# Substitutions in a nanobody against a VTC domain-containing protein

The target is a VTC domain-containing protein from Methanomicrobia: MMKTSPTPLSSLPAELERFEKITLEELKNSDAQLLNRKERKFLMTRAQFSELLTGLSGSYRVLEIDHSRMSRYSTDYYDTDSFLTYLQHHNGKANRFKLRVRHYLSSGDSYLEIKEKRNTGNTMKRRIPVEGDTKLSEPAPEAFLSSAFPYDYRAFHPVLTTDYTRVTLVARDHPERITFDLDLSFQTDECEYSYPDVVVGEIKHNCPLRQSPAGALLHTLGIRSTSFSKYCTGISLTRTQVKHNRFKKNLLLLDKLSRGGTCIC

The starting nanobody, numbered sequentially along its chain: EVQLVESGGGLVQPGGSLTLSCAASGFTISLYDMAWYRQAPGKKRELVAGITLRGKTGYMDSVKGRFTISRDNAKNSVYLQMNSLRAEDTAVYYCATNGGSLDLPGIVWGQGTLVTVSS

Structure prediction before any mutation:
Amino acid sequence: MMKTSPTPLSSLPAELERFEKITLEELKNSDAQLLNRKERKFLMTRAQFSELLTGLSGSYRVLEIDHSRMSRYSTDYYDTDSFLTYLQHHNGKANRFKLRVRHYLSSGDSYLEIKEKRNTGNTMKRRIPVEGDTKLSEPAPEAFLSSAFPYDYRAFHPVLTTDYTRVTLVARDHPERITFDLDLSFQTDECEYSYPDVVVGEIKHNCPLRQSPAGALLHTLGIRSTSFSKYCTGISLTRTQVKHNRFKKNLLLLDKLSRGGTCIC
Amino acid sequence: EVQLVESGGGLVQPGGSLTLSCAASGFTISLYDMAWYRQAPGKKRELVAGITLRGKTGYMDSVKGRFTISRDNAKNSVYLQMNSLRAEDTAVYYCATNGGSLDLPGIVWGQGTLVTVSS
């Protein structure tokens, strides 16, 4: 695959400087509370993100790793030649899976992940560490895949890469985490779509959000939750041969917030 | 401090047996999936066996029937029983978990224990 050179990196939002930091070690000690969690997603502009941060600095701490409050992620999504897991999502299957390898670009860590959406609304995520060049057809991931993935993983191969820069906020006094993904791009061997002005927010929680400061502020700002999926959105944008009618509302919202994406094909 | 410490490696003859142990400290393994990896000289690290928090196990094909992964949550420990050892099982064996945040980096690796299968 040829390089795609024009994707700019975000500058650090000035509003993040007002947050008290939380370390990776502190956050790891609380991870068990979110193993089986509910997730709410929302889309916003960079300007809305800045306004949201101004209102949240008293209620949340910001994750800092190696003196950075922003962490770069690259995710390779896997599917079959017929796009089995994409189509299950598109067609409304309530209990559905995604298979991916996530790369933490600053540390060099990589994980093979299985994300399960259950019909109760809960998301279960399981992962194992892998080498960054691990292939599913090699023996190393078989023990995990045999125990955790319901489909024949041998029929799965990379179909989409997503890149983004993540900011993580952690609630001071209850089990809630919020991620904001900036500089989102979707890539195949042939195409890249970039959305530098769009921010994808996600609240991860395991209890009702009626007391969430972020929930209240999102409501005040008129930012409503959405069924946005990075994977399904990326496939809809890059693979003209697959159905995408069920994602049209999200694609239109993405266009509205970004004033159109940037495509390099 | 979150740590995994492996023990039980050593020199063994082909056809022999070893039990590897992995003691965890700084977190409770009962809430996490655990795994054993190995790395032979000049080769990539490979997943050998995994065990979920509920006890479901999985194995790479070349070790099925010979290796058994188990956990003892009361002792905060994970084990790998290795039987019918072969020369190709020679490697450094590592215990691992994603006992940090599921959305963040921070694979917890042990230091490794060397297993040598040689006559």

All structures and effects on binding described here are computed predictions, not measurements.

1. Predicted summary for D103T: a large setback. In the starting binder, Asp103 of CDR3 forms salt bridges with target Arg37, Lys125 and Lys204, while its backbone hydrogen-bonds to target Tyr73 and Tyr104. With threonine, the binder cannot be placed reliably. This basic cluster probably needs a negative charge, which threonine lacks. The starting design remains the current lead.

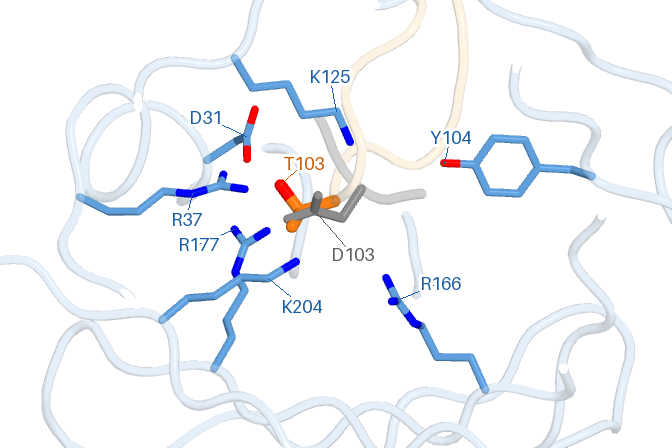
D103T overlaid on the earlier pose, with the old side chain gray, the new one orange, and target residues including Arg37, Lys125 and Lys204 blue. These views use one predicted model apiece and draw its polar contacts as dashes; the discussion ignores those that don't recur across predictions.

2. If the binder undergoes N98R and P105L, both in CDR3, its complex is predicted to form far less readily. Asn98 only grazes target Arg127 and Ile128, whereas Pro105 rests against target Ile65 and Tyr104. The design has no dependable pose. Arginine might repel target Arg127, or leucine might disturb a turn shaped by proline, but the effects cannot be separated. Neither is kept.

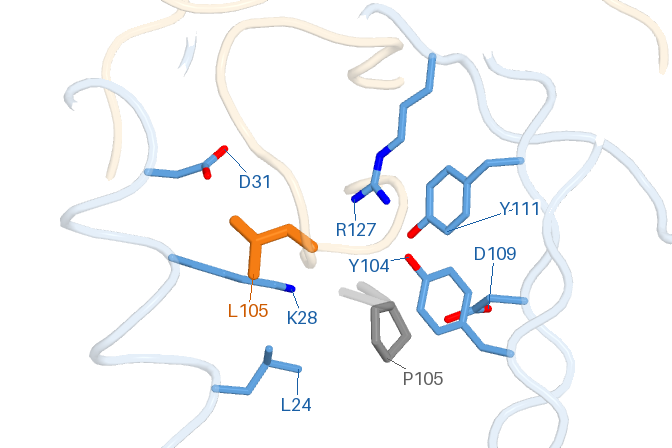
P105L overlaid on the earlier pose, near target Lys28, Tyr104 and Tyr111.

3. The binder with G58E is predicted to outbind the current lead. Gly58 in CDR2 hardly reaches target Ala143, but glutamate forms a salt bridge with target Arg126 and both hydrogen-bonds to and packs against target Ser147. These additions apparently outweigh the costs: binder Lys56 now sits near the like-charged Arg126, and binder Asp103 loses its links to target Arg37 and Tyr104. G58E is carried forward.

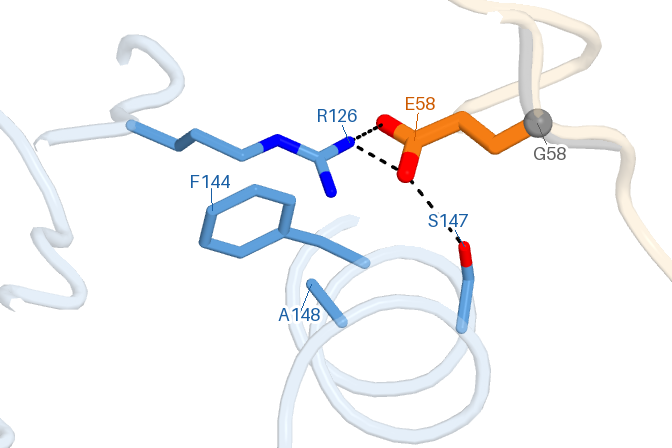
G58E with the old binder overlaid on the new pose, beside target Arg126, Phe144 and Ser147.

4. Computed affinity following D33Q and L102Q turns out much lower. In the current lead, Asp33 of CDR1 has no stable partner, and Leu102 of CDR3 lies against target Arg177. With two glutamines, no convincing complex emerges. One substitution removes a charge and the other makes a nonpolar side chain polar, and either could be responsible. Both are dropped.

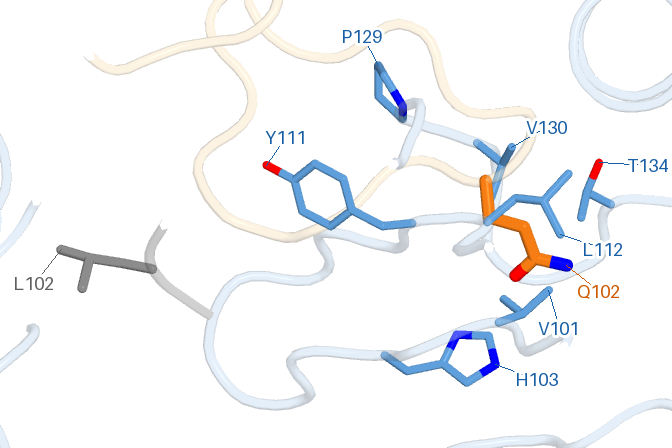
L102Q overlaid on the earlier pose, with target Val101, His103, Tyr111 and Pro129.

5. Given E58G and I107M, the model would expect improved binding. Returning to Gly58 gives up the glutamate's bonds to target Arg126 and Ser147. In CDR3, Met107 retains isoleucine's packing against target Tyr111 and Pro129, though not its contact with target Asp109 or its backbone bond to Tyr111. The pose shifts, letting binder Asp33 pair with Arg126 and framework Leu47 reach target Ile128. This design becomes the current lead. Since it differs from the start only by I107M, flexible methionine plausibly allows a better overall fit.

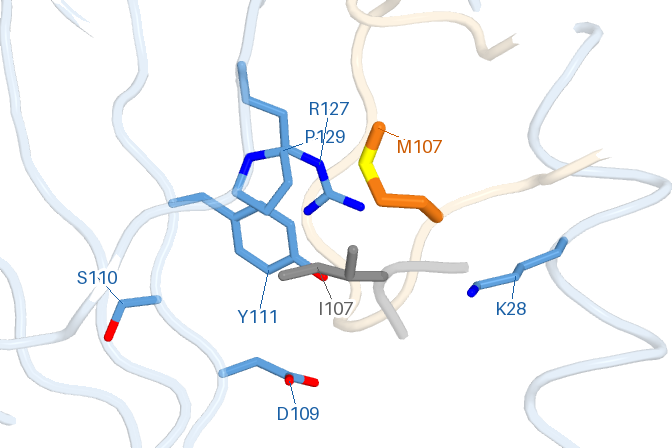
I107M with target Asp109, Tyr111 and Pro129.

6. Predicted summary for L102N with M107Y: a setback. Leu102 touches target Asp31, whereas asparagine packs against and hydrogen-bonds to target Lys125 and Arg127. Tyr107 keeps methionine's partners and adds target Ile128, but binder Leu47 loses its hold on target Ile128 and Ala140. The extra loop contacts may come at the expense of framework packing, though neither substitution can be blamed alone. The current lead stands.

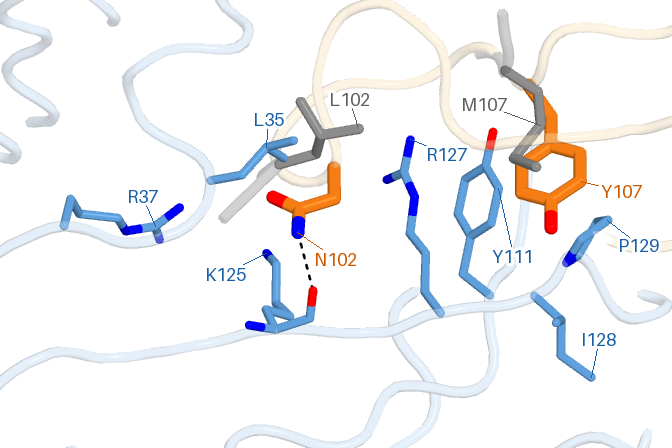
L102N and M107Y with target Tyr111, Lys125, Arg127 and Ile128.

7. If the binder undergoes P105M, its complex is expected to form much less readily. Pro105 nestles against target Leu24, Ile65 and Tyr104, and its backbone hydrogen-bonds to target Lys28. The methionine design finds no reliable placement. Because methionine is also nonpolar, the likely loss is proline's compact shape or its restraint on the backbone. Pro105 stays.

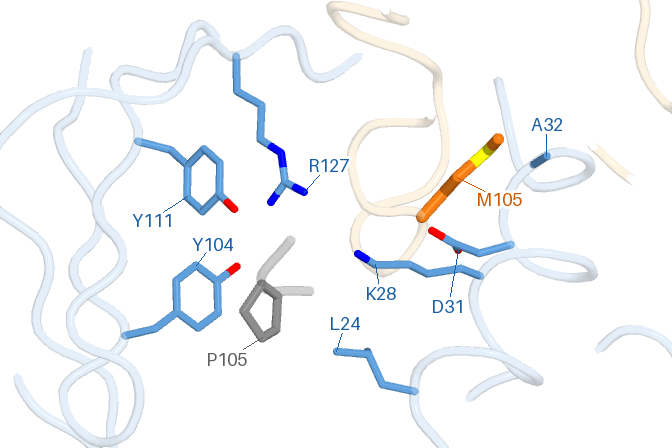
P105M overlaid on the earlier pose, near target Leu24, Lys28 and Tyr104.

8. The binder with G100W and P105Y is predicted to underperform the current lead by a wide margin. Gly100 in CDR3 makes a backbone-to-backbone hydrogen bond with target Lys125, and Pro105 sits against target Leu24, Ile65 and Tyr104. The new pose is too uncertain to assign contacts. Two bulky rings may crowd a closely fitted loop, although losing proline could be enough. Neither is retained.

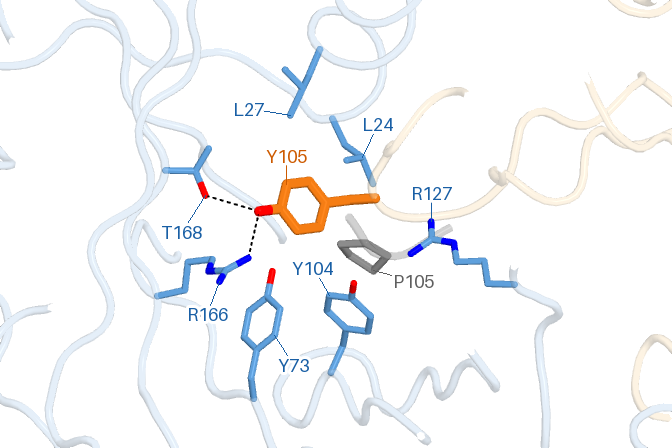
P105Y with target Leu24, Leu27, Tyr73 and Tyr104.

9. Modelled affinity following G99D and S101T turns out higher. Beforehand, these CDR3 positions only brush the target, around Lys125. Now the Asp99 backbone hydrogen-bonds to target Arg127 and the Thr101 backbone to target Arg177, while binder Pro105 gains contact with target Asp109. Both bonds use the main chain, suggesting a better-positioned loop, and aspartate may also suit the basic surroundings. This comparison cannot divide the credit, and both substitutions enter the current lead.

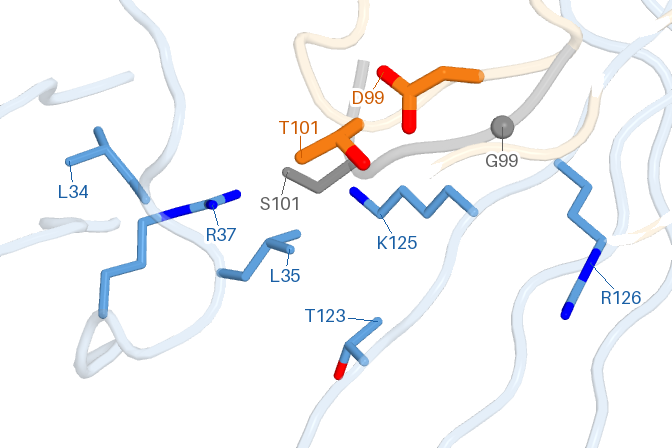
G99D and S101T with target Leu35, Arg37, Lys125 and Arg126.

10. Given T52V and T57I in CDR2, the model would expect essentially unaltered binding. Both threonines skim target Ser147. Val52 packs against target Ser147 and Ala148, while Ile57 stays marginal. Elsewhere, binder Lys44 loses its salt bridge to target Glu131, and binder Asp99 its bond to target Arg127. Gains and losses may cancel, and the pair is not adopted.

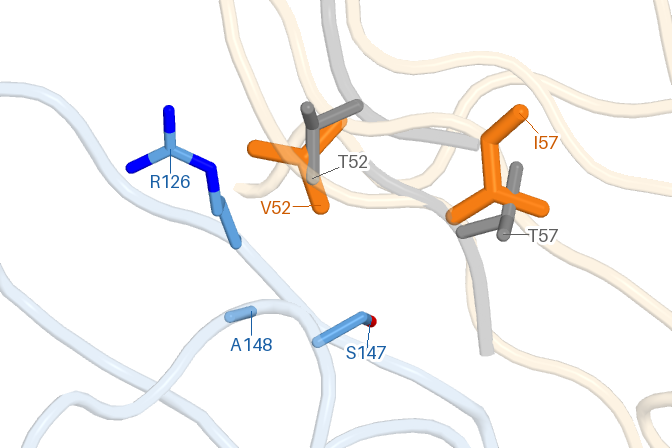
T52V and T57I with target Arg126, Ser147 and Ala148.

11. Predicted summary for M107I: a setback. Both side chains contact target Tyr111 and Pro129, so the contacts do not explain the difference. Unbranched methionine may adapt to this surface better than isoleucine, which branches close to the backbone. The result agrees with design 5, and Met107 stays.

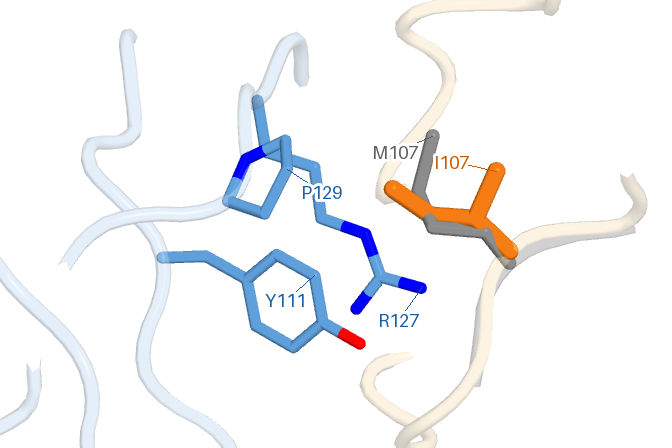
M107I with target Tyr111, Arg127 and Pro129.

12. If the binder undergoes L104D, its complex is predicted to form far less readily. Leu104 in CDR3 lies against target Leu24 and Leu27. Aspartate keeps the Leu27 contact and gains a salt bridge with target Arg177, but loses Leu24 and approaches the negative target Asp31. The backbone bonds from binder Asp99 and Thr101 also disappear. One salt bridge apparently cannot repay the cost of putting a charge on a hydrophobic patch. Leu104 is retained.

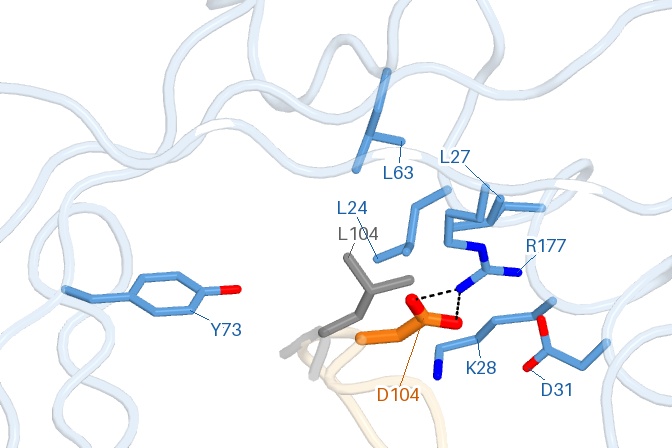
L104D with target Leu24, Leu27, Asp31 and Arg177.

13. The binder with G58E and P105L is expected to fall far short of the current lead. Gly58 makes only glancing contacts, while Pro105 engages target Lys28, Ile65, Tyr104 and Asp109. No trustworthy pose results. G58E is favorable in design 3, whereas every design lacking Pro105 fares badly, so P105L is the likelier cause. Both are set aside.

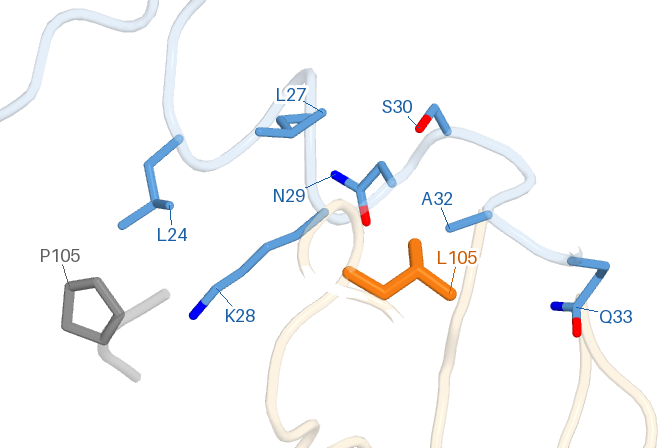
P105L overlaid on the earlier pose, near target Leu24, Leu27 and Lys28.

14. Predicted affinity following T101S turns out about the same. Serine preserves the backbone hydrogen bond to target Arg177, although binder Gly106 loses one to target Lys28. Threonine's methyl group thus seems dispensable, which points to G99D as the main source of the gain in design 9. The current lead keeps Thr101.

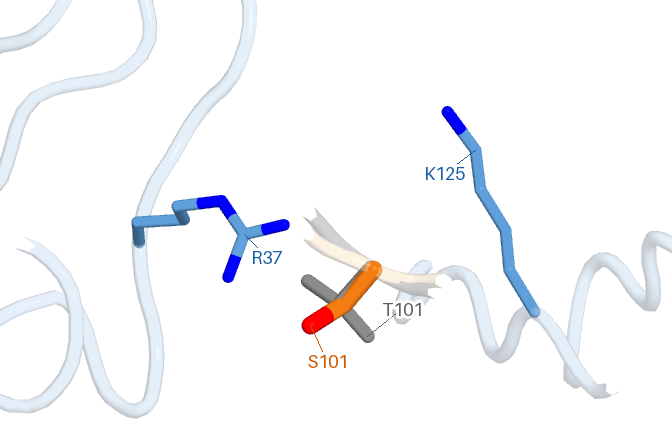
T101S with target Arg37 and Lys125.

15. Given D99G and L102W, the model would expect greatly diminished binding. The backbones of Asp99 and Leu102 hydrogen-bond to target Arg127 and Arg177, respectively. Gly99 makes no lasting contact, and Trp102 instead lies against target Lys125 and Arg127. Binder Thr101 also loses its bond to Arg177. Removing aspartate probably undoes the earlier gain, and the large indole may displace the loop further. Neither is kept.

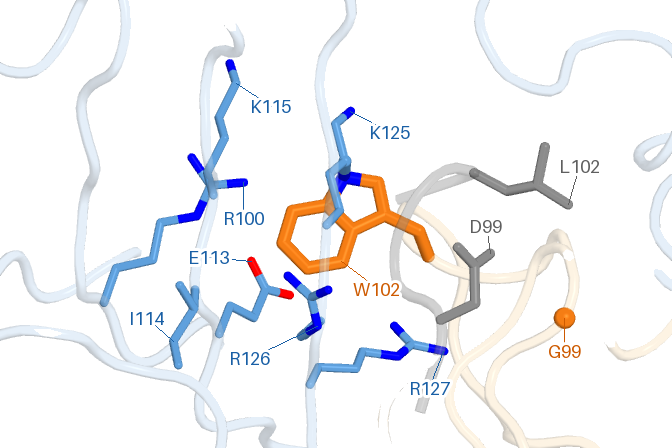
D99G and L102W with target Glu113, Lys125, Arg126 and Arg127.

The best of the series is design 9, which carries G99D, S101T and I107M and is predicted to bind far better than the start: EVQLVESGGGLVQPGGSLTLSCAASGFTISLYDMAWYRQAPGKKRELVAGITLRGKTGYMDSVKGRFTISRDNAKNSVYLQMNSLRAEDTAVYYCATNDGTLDLPGMVWGQGTLVTVSS

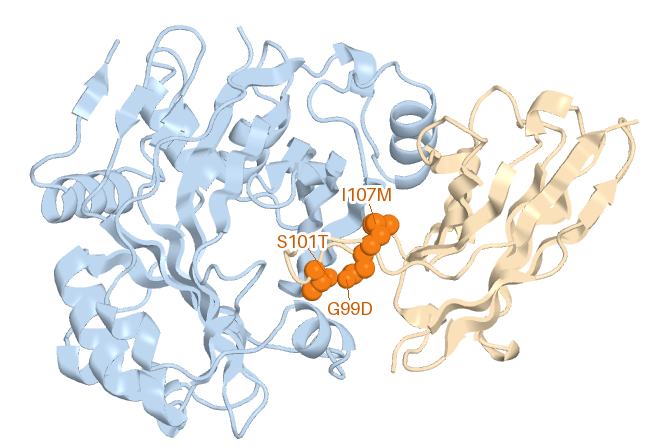
The final complex, with the target pale blue, the binder pale orange, and side chains that differ from the start as orange spheres.

For this target, the predictions favor a binder whose CDR3 meets basic and hydrophobic surfaces side by side. Position 103 calls for a negative charge: in the final complex, Asp103 pairs with target Arg102, Lys125, Arg166 and Lys204. Position 104 favors a nonpolar side chain against target Leu24 and Leu27, position 105 favors proline against target Ile65 and Tyr104, and position 107 prefers methionine to isoleucine against target Tyr111 and Pro129. Binder residues 98 to 102 supply backbone hydrogen bonds to target Lys125, Arg127 and Arg177, an arrangement that appears to benefit from Asp99 and accepts serine or threonine at 101.

Outside CDR3, binder Asp33 pairs with target Arg126, and framework Leu47 covers target Ile128, Ala140, Ala143 and Phe144. Glutamate at 58 helps in one background but is not required, and nonpolar substitutions at 52 and 57 together bring no clear gain. The predictions argue against neutralizing Asp103, putting an acid at 104 or replacing Pro105. They also suggest caution with Gly100 and Leu102, although these are changed only alongside other substitutions.